# Editing a minibinder against RecX

The target was regulatory protein RecX from a Parachlamydiaceae bacterium, possibly a single domain of it: MKVTLGVLDFYKKNFPLFIDEELWRTVHISIFGKNPSFPDVPVEELEERFTRLEYKGAKAFLIRRLALKNYHSEELKKALKQREVTSETIDMLLGEFKTQGYLNDLAWLFSFIRTLRLQGFGFKAIILKLRMKGVSEEISQDAIESVKGDEDEENDERASIKKLINTRYRSRQLSEKKERDKVIGSLFRKGYQLDDIFAVIKSEF

The starting design was a 75-residue minibinder: SEKEASKYKTMEELVEATEEAVRKGEKLLGYFREAKRRVDAEPGKYDGEQAELFQFIRAHSKNPDDAKLFLELLL

The two are predicted to dock like this:
């Protein structure tokens, strides 16, 4: 049995790890470091070493991320998958971090939604931004429904549009069609639905 | 130091002392080691306190390595 570490792929940031010239695993530098070492040992011992080093490196990766800010577990899962960490290691680490309180997906969701609502984003844009982070639409919509159930004024789409018109767009002459169309387009791009936009603009004549 | 941190009778008092040390820019390793000792002695009991302390350290420490050190010791 011959264990060979191939050349660093500069683009993918990984090394191929071969057993008898057949690809066995990929070794990402963000997880295993720039100078990984795998001895020529029996496959059972090699697998134990790989799993131990992967866990250690993936844990260190998560710690570096969480030391900077909060994350949703799906964001971290996506980041580890992109670095080719095995699903078993990902699930184990995310479970450990959740159990000890260093990940809290529900709290993260409410904080994210609240922050974007205060910045004037409509819920449609918030769902799209959550999808980009790896949060499923079902989870996103459940969190948004919970936010709407609070009956907070800031979670009413038409109230939010009215506030934006009276602050961000206060200098726009909405009696002029050209100016009105620009405001409608801007609100649509911020994630508001046309029905809500038109309802507010008609009442503000 | 860890010896000085051990004088706090409750985890709540240790957390408050650690938070004050963060605000003053004092050395934190002794406080972190004492927190780990108490957490290890009673697994699960202080999950809320350690998570909240971590968030305080991350938000208020001038040294970005303090939050990383806390996680490396407690995890």
């Amino acid at each position: 049995m011959k264990v060979t570490l191939g050349v660093l792929d500069f683009y993918k940031k990984n090394f191929p790890l071969f057993i008898d010239e057949e690809l066995w695993r990929t070794v990402h530098i963000s997880i295993f470091g720039k100078n990984p070492s795998f001895p020529d040992v029996p496959v059972e011992e090699l697998e134990e070493r790989f799993t131990r080093l992967e866990y250690k490196g993936a844990k260190a990766f998560l710690i570096r991320r969480l030391a900077l800010k909060n994350y949703h577990s799906e964001e971290l899962k996506k980041a580890l998958k992109q670095r080719e960490v095995t699903s078993e290691t990902i699930d184990m680490l995310l479970g450990e971090f959740k159990t000890q309180g260093y990940l809290n997906d529900l709290a993260w969701l409410f904080s994210f939604i609240r922050t974007l609502r205060l910045q004037g984003f409509g819920f449609k844009a918030i769902i799209l931004k959550l999808r980009m982070k790896g949060v499923s639409e079902e989870i996103s919509q459940d969190a948004i429904e919970s936010v709407k159930g609070d009956e907070d004024e800031e979670n009413d789409e038409r109230a939010s549009i009215k506030k934006l018109i009276n602050t961000r767009y206060r200098s726009r002459q909405l009696s002029e069609k050209k100016e009105r169309d620009k405001v409608i387009g801007s609100l649509f791009r911020k994630g508001y639905q046309l029905d809500d936009i038109f309802a507010v603009i008609k009442s503000e004549f | 130091s860890e010896k000085e941190a051990s004088k706090y009778k409750t985890m709540e008092e240790l957390v408050e002392a650690t938070e004050e040390a963060v605000r003053k820019g004092e050395k934190l390793l002794g406080y972190f080691r004492e927190a780990k000792r108490r957490v290890d002695a009673e697994p699960g009991k202080y999950d809320g306190e350690q998570a909240e302390l971590f968030q305080f350290i991350r938000a208020h420490s001038k040294n970005p390595d303090d939050a990383k050190l806390f996680l490396e010791l407690l995890l």

The site on the target comprised a helical stretch from Lys59 to Leu68, the loop residues Lys69 and Asn70, and a second segment running from helical Phe97, Thr99 and Gln100 into loop residues Gly101 and Tyr102. The binder met it with its fourth and fifth helices and its C-terminal residue. All structures and binding effects described here are model predictions, and experiments might show something different.

Each design was compared with the running best, which at first was the starting design.

## The helices facing target Ile63, Asn70 and Tyr102

The first edit, E72L, replaced a glutamate in binder helix 5 that rested against target Ile63. What followed for predicted binding was severe impairment. The variant had no reliable pose, so its contacts could not be read. Leucine might seem a natural partner for isoleucine, but the glutamate may have served better by offering its carbon stem to Ile63 while keeping its charge in water.

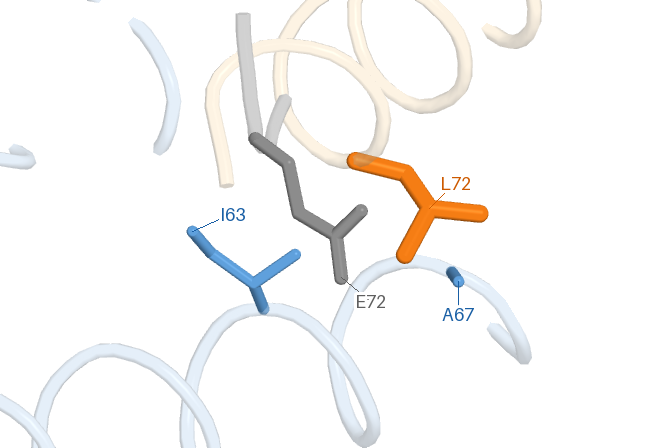
The E72L edit near target Ile63 and Ala67, with the old side chain in gray, the new one in orange and target residues in blue. Each close-up shows one of several predicted models, with close polar atoms joined by dashes; the text goes by what most predictions agree on, which may be fewer bonds.

Arg58, in binder helix 4, hydrogen-bonded to target Asn70 and to the backbone of Leu66 and Lys69, while lying along Ala67 through Asn70. Applied to the running best, R58K was predicted to disfavor binding strongly. Lysine kept the bonds to Leu66 and Asn70 and the packing on Ala67, but lost the Lys69 bond and the remaining packing. Positive charge alone was evidently insufficient. Arginine's flat guanidinium group can donate hydrogen bonds in several directions, which probably suited the place where this target helix ended.

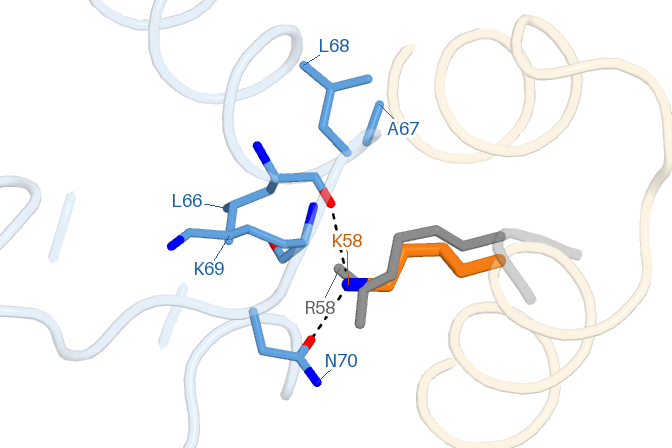
The R58K edit beside target residues Leu66 through Asn70.

R58Y put an aromatic ring in place of the same arginine and its hydrogen-bond network. Modelled engagement of the target waned sharply, and no dependable pose emerged. Tyrosine is flat too, but its single hydroxyl on a rigid ring probably could not bridge the target's backbone carbonyls.

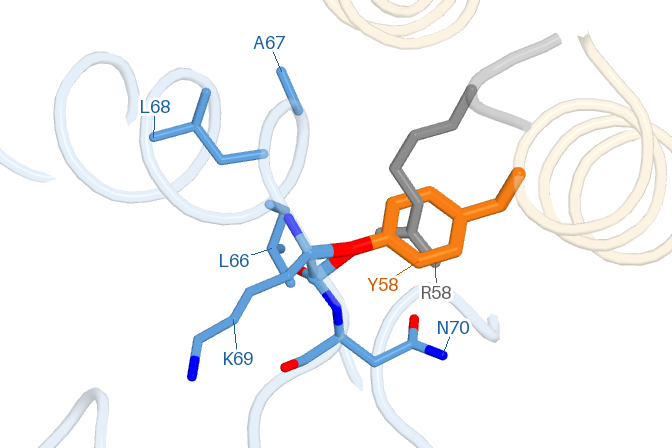
The R58Y edit with target Leu66, Ala67, Leu68, Lys69 and Asn70.

The binder was next changed by F54V, at a helix 4 phenylalanine that packed against target Tyr102. The computed result was a large loss of binding, with the binder's placement left uncertain. Valine is much shorter and branches close to the backbone, so it likely fell short of the tyrosine and may also have weakened the helix.

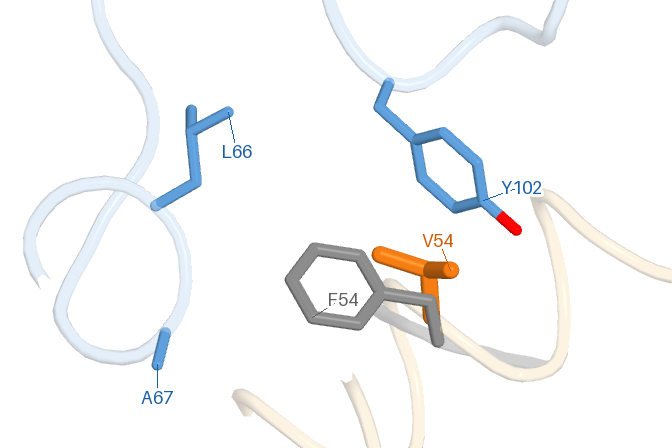
The F54V variant laid onto the earlier design's pose, near target Leu66, Ala67 and Tyr102.

## The C-terminus and helix 5

The binder's last residue, Leu75, lay against target Phe97 and Tyr102, and its backbone hydrogen-bonded to target Lys59. Applied to the running best, L75Q was roughly binding-neutral in the prediction and was not kept. Glutamine gave up those contacts and packed on Lys59 instead. Elsewhere, binder Phe54 gained contact with target Leu66 and binder Lys68 with target Ala67, while binder Ala67 left target Ala67 and binder Phe70 left Tyr102. This rearrangement may have offset the loss of the leucine.

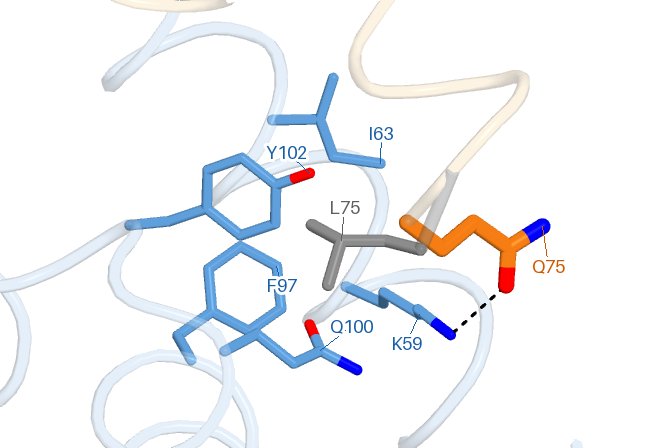
The L75Q edit among target Lys59, Ile63, Phe97, Gln100 and Tyr102.

A67F enlarged binder Ala67, a helix 5 residue that touched the target's own Ala67. Predicted engagement by this variant fell steeply, and the complex could not be modelled with confidence. Facing alanines let two helices approach closely, and there was probably no room between them for a phenyl ring.

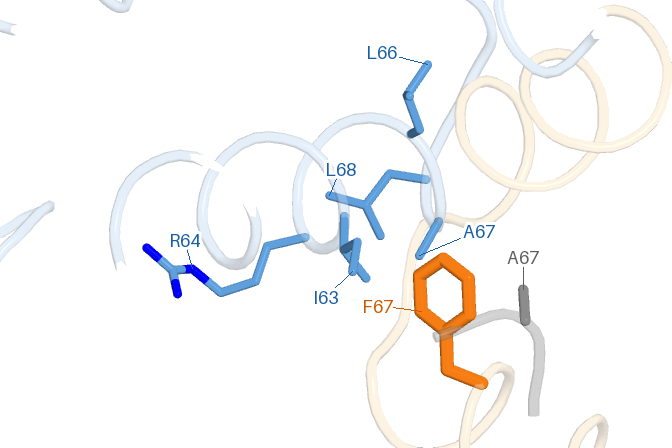
The A67F variant laid onto the earlier design's pose, with target Ile63, Arg64, Leu66, Ala67 and Leu68.

Binder Leu71, also in helix 5, nestled among target Ile63, Leu66 and Tyr102. It was shortened by L71V, and what followed in the model was a major impairment of binding. No trustworthy pose was found. Leucine had linked the two segments of the site, and valine, though still hydrophobic, probably lacked the reach to do so.

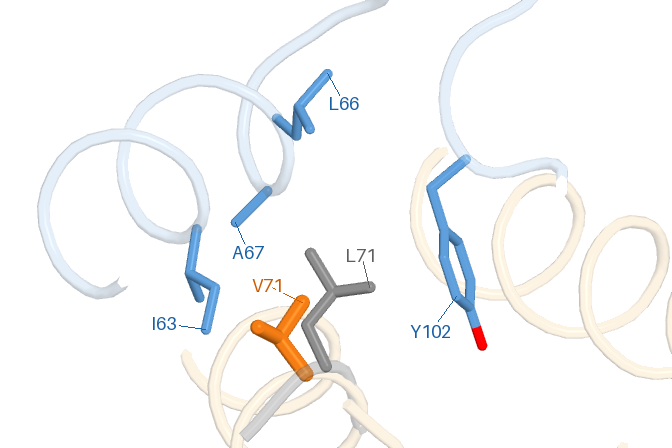
The L71V variant laid onto the earlier design's pose, facing target Ile63, Leu66, Ala67 and Tyr102.

Binder Lys68 in helix 5 only grazed target Ile63, Arg64 and Ala67. Applied to the running best, K68L heavily disfavored predicted binding and left the pose unresolved. Such light contacts do not explain so large an effect. One possibility is that this position at the interface edge needed a side chain comfortable in water.

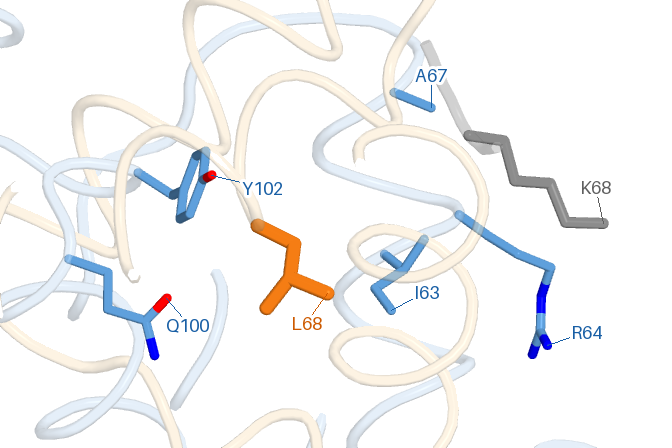
The K68L variant laid onto the earlier design's pose, with target Ile63, Arg64, Ala67, Gln100 and Tyr102.

## Along helix 4

R58Q revisited the binder arginine that held target Leu66, Lys69 and Asn70 through hydrogen bonds. Computed engagement by the variant dropped greatly, with no credible placement on the target. Glutamine can donate hydrogen bonds, but it is shorter and uncharged. Together with the lysine and tyrosine designs, this suggested that the site needed arginine's combination of length, charge and donor geometry.

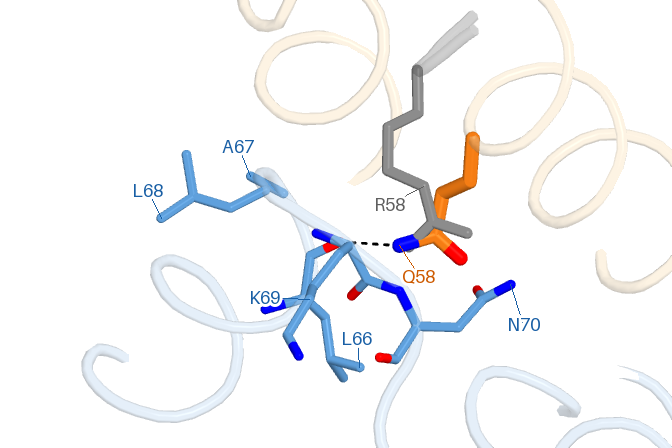
The R58Q edit next to the target stretch from Leu66 to Asn70.

The binder was then changed by D47T, at a helix 4 aspartate that just brushed target Thr99 and Gln100. A large impairment of binding was predicted, and the model settled on no firm pose. The faint original contacts offer little explanation. Threonine's branching near the backbone may have disturbed the local helix without adding any reach toward the target.

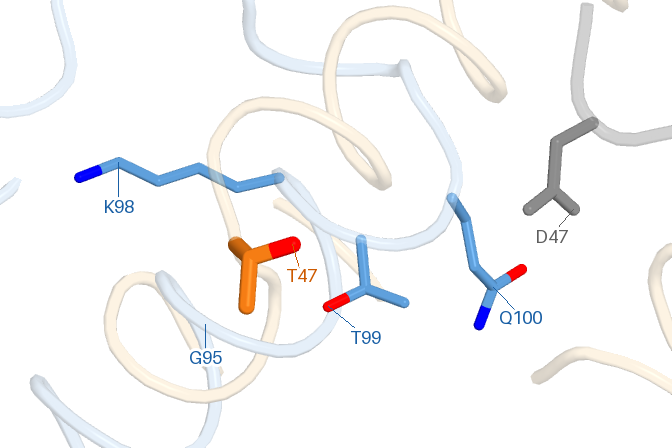
The D47T variant laid onto the earlier design's pose, near target Gly95, Lys98, Thr99 and Gln100.

F54L offered leucine in place of the binder ring that lay against target Tyr102. This edit was predicted to disfavor binding strongly, and it too yielded no reliable pose. Leucine is larger than valine and well suited to helices, so the two results together pointed to a need for phenylalanine's size or flat aromatic face.

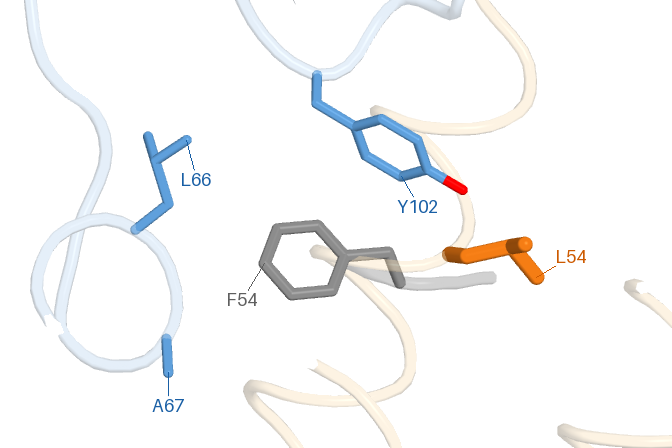
The F54L variant laid onto the earlier design's pose, beside target Leu66, Ala67 and Tyr102.

## The chain end beside target Phe97

L75E placed an acid at the binder's terminal leucine, which packed on target Phe97 and Tyr102 and bonded through its backbone to Lys59. Modelled engagement waned drastically, leaving the binding arrangement undetermined. Glutamine, nearly identical in shape, had been tolerated, so charge was the likely problem. A carboxylate is costly to bury beside aromatic rings, and nearby Lys59 apparently did not compensate.

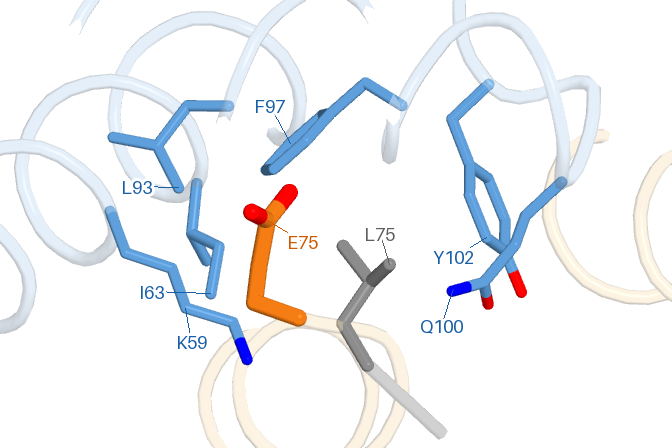
The L75E variant laid onto the earlier design's pose, among target Lys59, Ile63, Leu93, Phe97, Gln100 and Tyr102.

L75A trimmed that same leucine, the partner of target Phe97 and Tyr102, to a methyl group. What followed for computed binding was again a large impairment, without a well-defined pose. Alanine was probably too small either to cover the aromatic patch or to find an alternative contact as glutamine had.

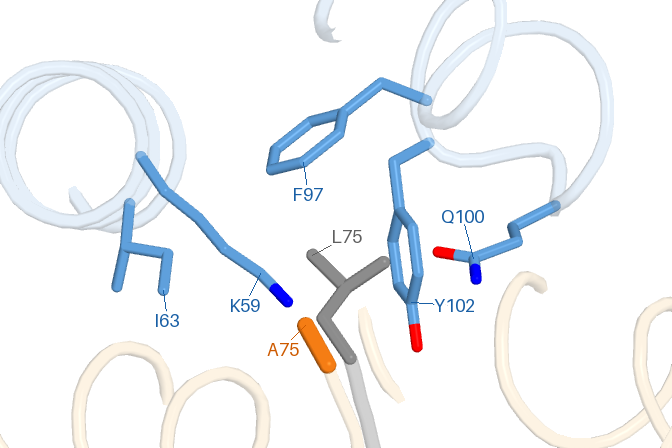
The L75A edit with target Lys59, Ile63, Phe97, Gln100 and Tyr102.

## The margins of the interface

Binder Glu49 sat in helix 4 and made no lasting contact with the target. Applied to the running best, E49Q favored predicted binding, and this design became the new running best. Gln49 made no lasting contact either, so its own contacts do not explain the gain. Removing a negative charge may have steadied the helix or altered longer-range electrostatics. All later designs carried E49Q.

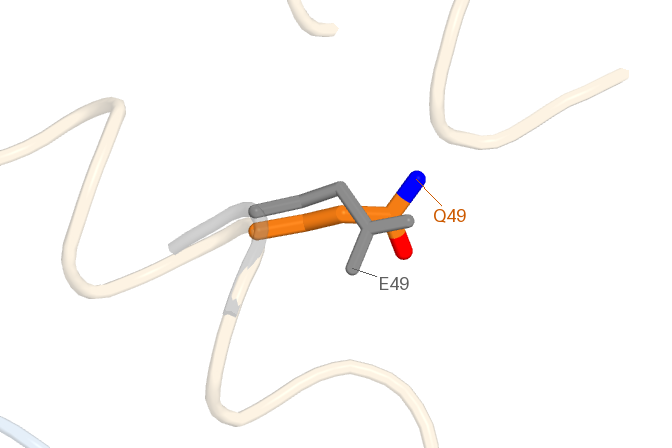
The E49Q edit, with no target residue close enough to be drawn.

K68R swapped one positive side chain for another where binder Lys68 skimmed target Ile63, Arg64 and Ala67. Modelled engagement persisted essentially unchanged, and the edit was not kept. Arginine made only glancing contact with Ile63 and Ala67. Like lysine, it was probably content to point mostly into water.

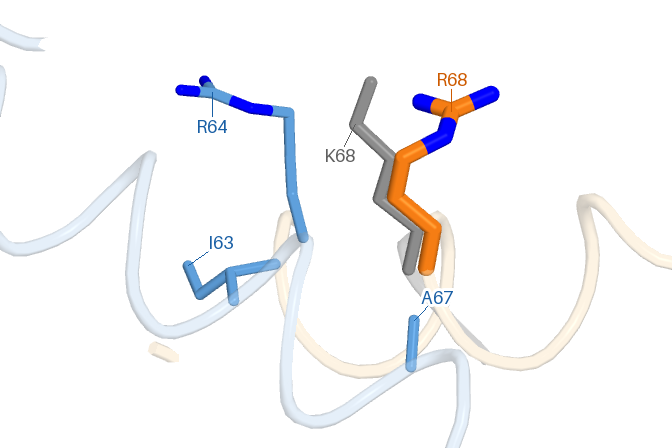
The K68R edit near target Ile63, Arg64 and Ala67.

In the running best, binder Leu75 touched target Ile63 as well as Phe97 and Tyr102, and retained its backbone bond to Lys59. The binder was changed by L75W, and what followed for predicted binding was severe impairment. Tryptophan spread across target Lys59, Ile63, Glu96, Phe97, Gln100 and Tyr102, but the backbone bond disappeared. Binder Asp47 also lost its packing on Gln100, Gln50 on Tyr102, and Leu71 on Leu66. The bulky ring seemed to pry the rest of the binder out of position, so wider contact at one residue may have cost the interface as a whole.

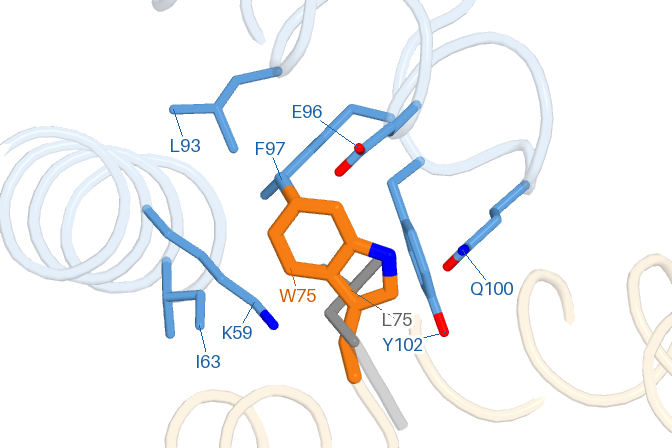
The L75W edit among target Lys59, Ile63, Leu93, Glu96, Phe97, Gln100 and Tyr102.

Binder Asp47 packed against target Gln100 in the running best. Applied to that design, D47Y favored computed binding, and the variant became the running best. Tyrosine lay against both Thr99 and Gln100. Its broad ring probably covered surface at the end of this target helix that neither aspartate nor threonine could reach.

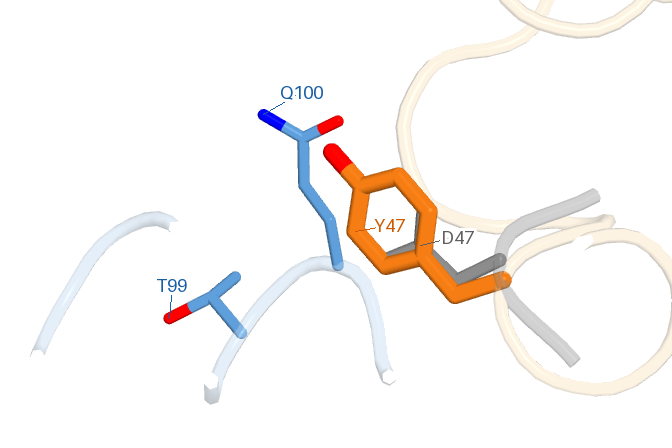
The D47Y edit beside target Thr99 and Gln100.

K68E reversed the charge of binder Lys68, still in only light contact with target Ile63, Arg64 and Ala67. Predicted engagement stayed about the same, and the edit was not carried forward. Glutamate brushed the same residues and gained no evident advantage from Arg64. Since either charge was tolerated but leucine was not, polarity seemed to matter more here than the sign of the charge.

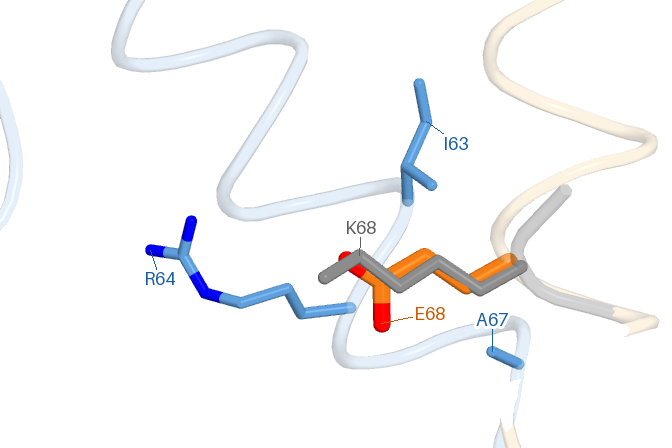
The K68E edit near target Ile63, Arg64 and Ala67.

## The whole interface

The best design overall carried D47Y/E49Q: SEKEASKYKTMEELVEATEEAVRKGEKLLGYFREAKRRVDAEPGKYYGQQAELFQFIRAHSKNPDDAKLFLELLL

It was predicted to bind far better than the starting design, with a confidently modelled interface. The original contacts remained. In addition, binder Tyr47 packed on target Thr99 and Gln100, binder Gln50 hydrogen-bonded to the Gln100 backbone, and binder Leu75 reached Ile63.

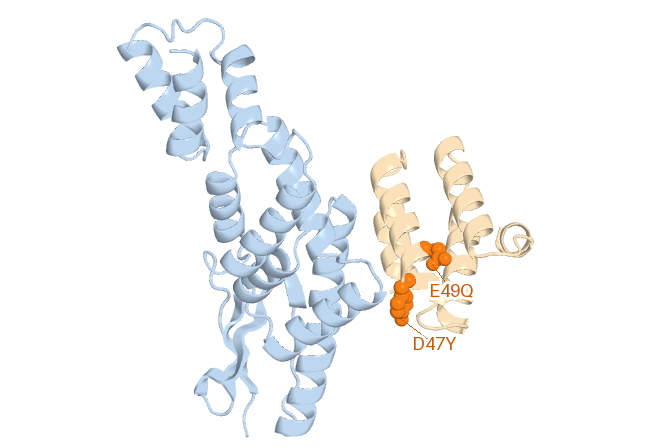
The whole final complex, with the target in pale blue, the binder in pale orange and the side chains that differ from the start as orange spheres.

The predictions favored a binder that surrounded target Tyr102 with Gln50, Phe54, Phe70, Leu71 and Leu75, and anchored the target's Leu66 to Asn70 stretch with Arg58. Binder position 58 needed arginine, 54 an aromatic ring, 71 the reach of leucine and 67 a small side chain. Position 75 accepted leucine or glutamine, but not a tiny, acidic or very bulky residue. At the margins, the predictions favored tyrosine at 47, glutamine at 49, glutamate at 72 and a side chain of either charge at 68. They argued against shortening the central hydrophobic residues, introducing valine or threonine at the helical positions tested, and replacing charged edge residues with leucine.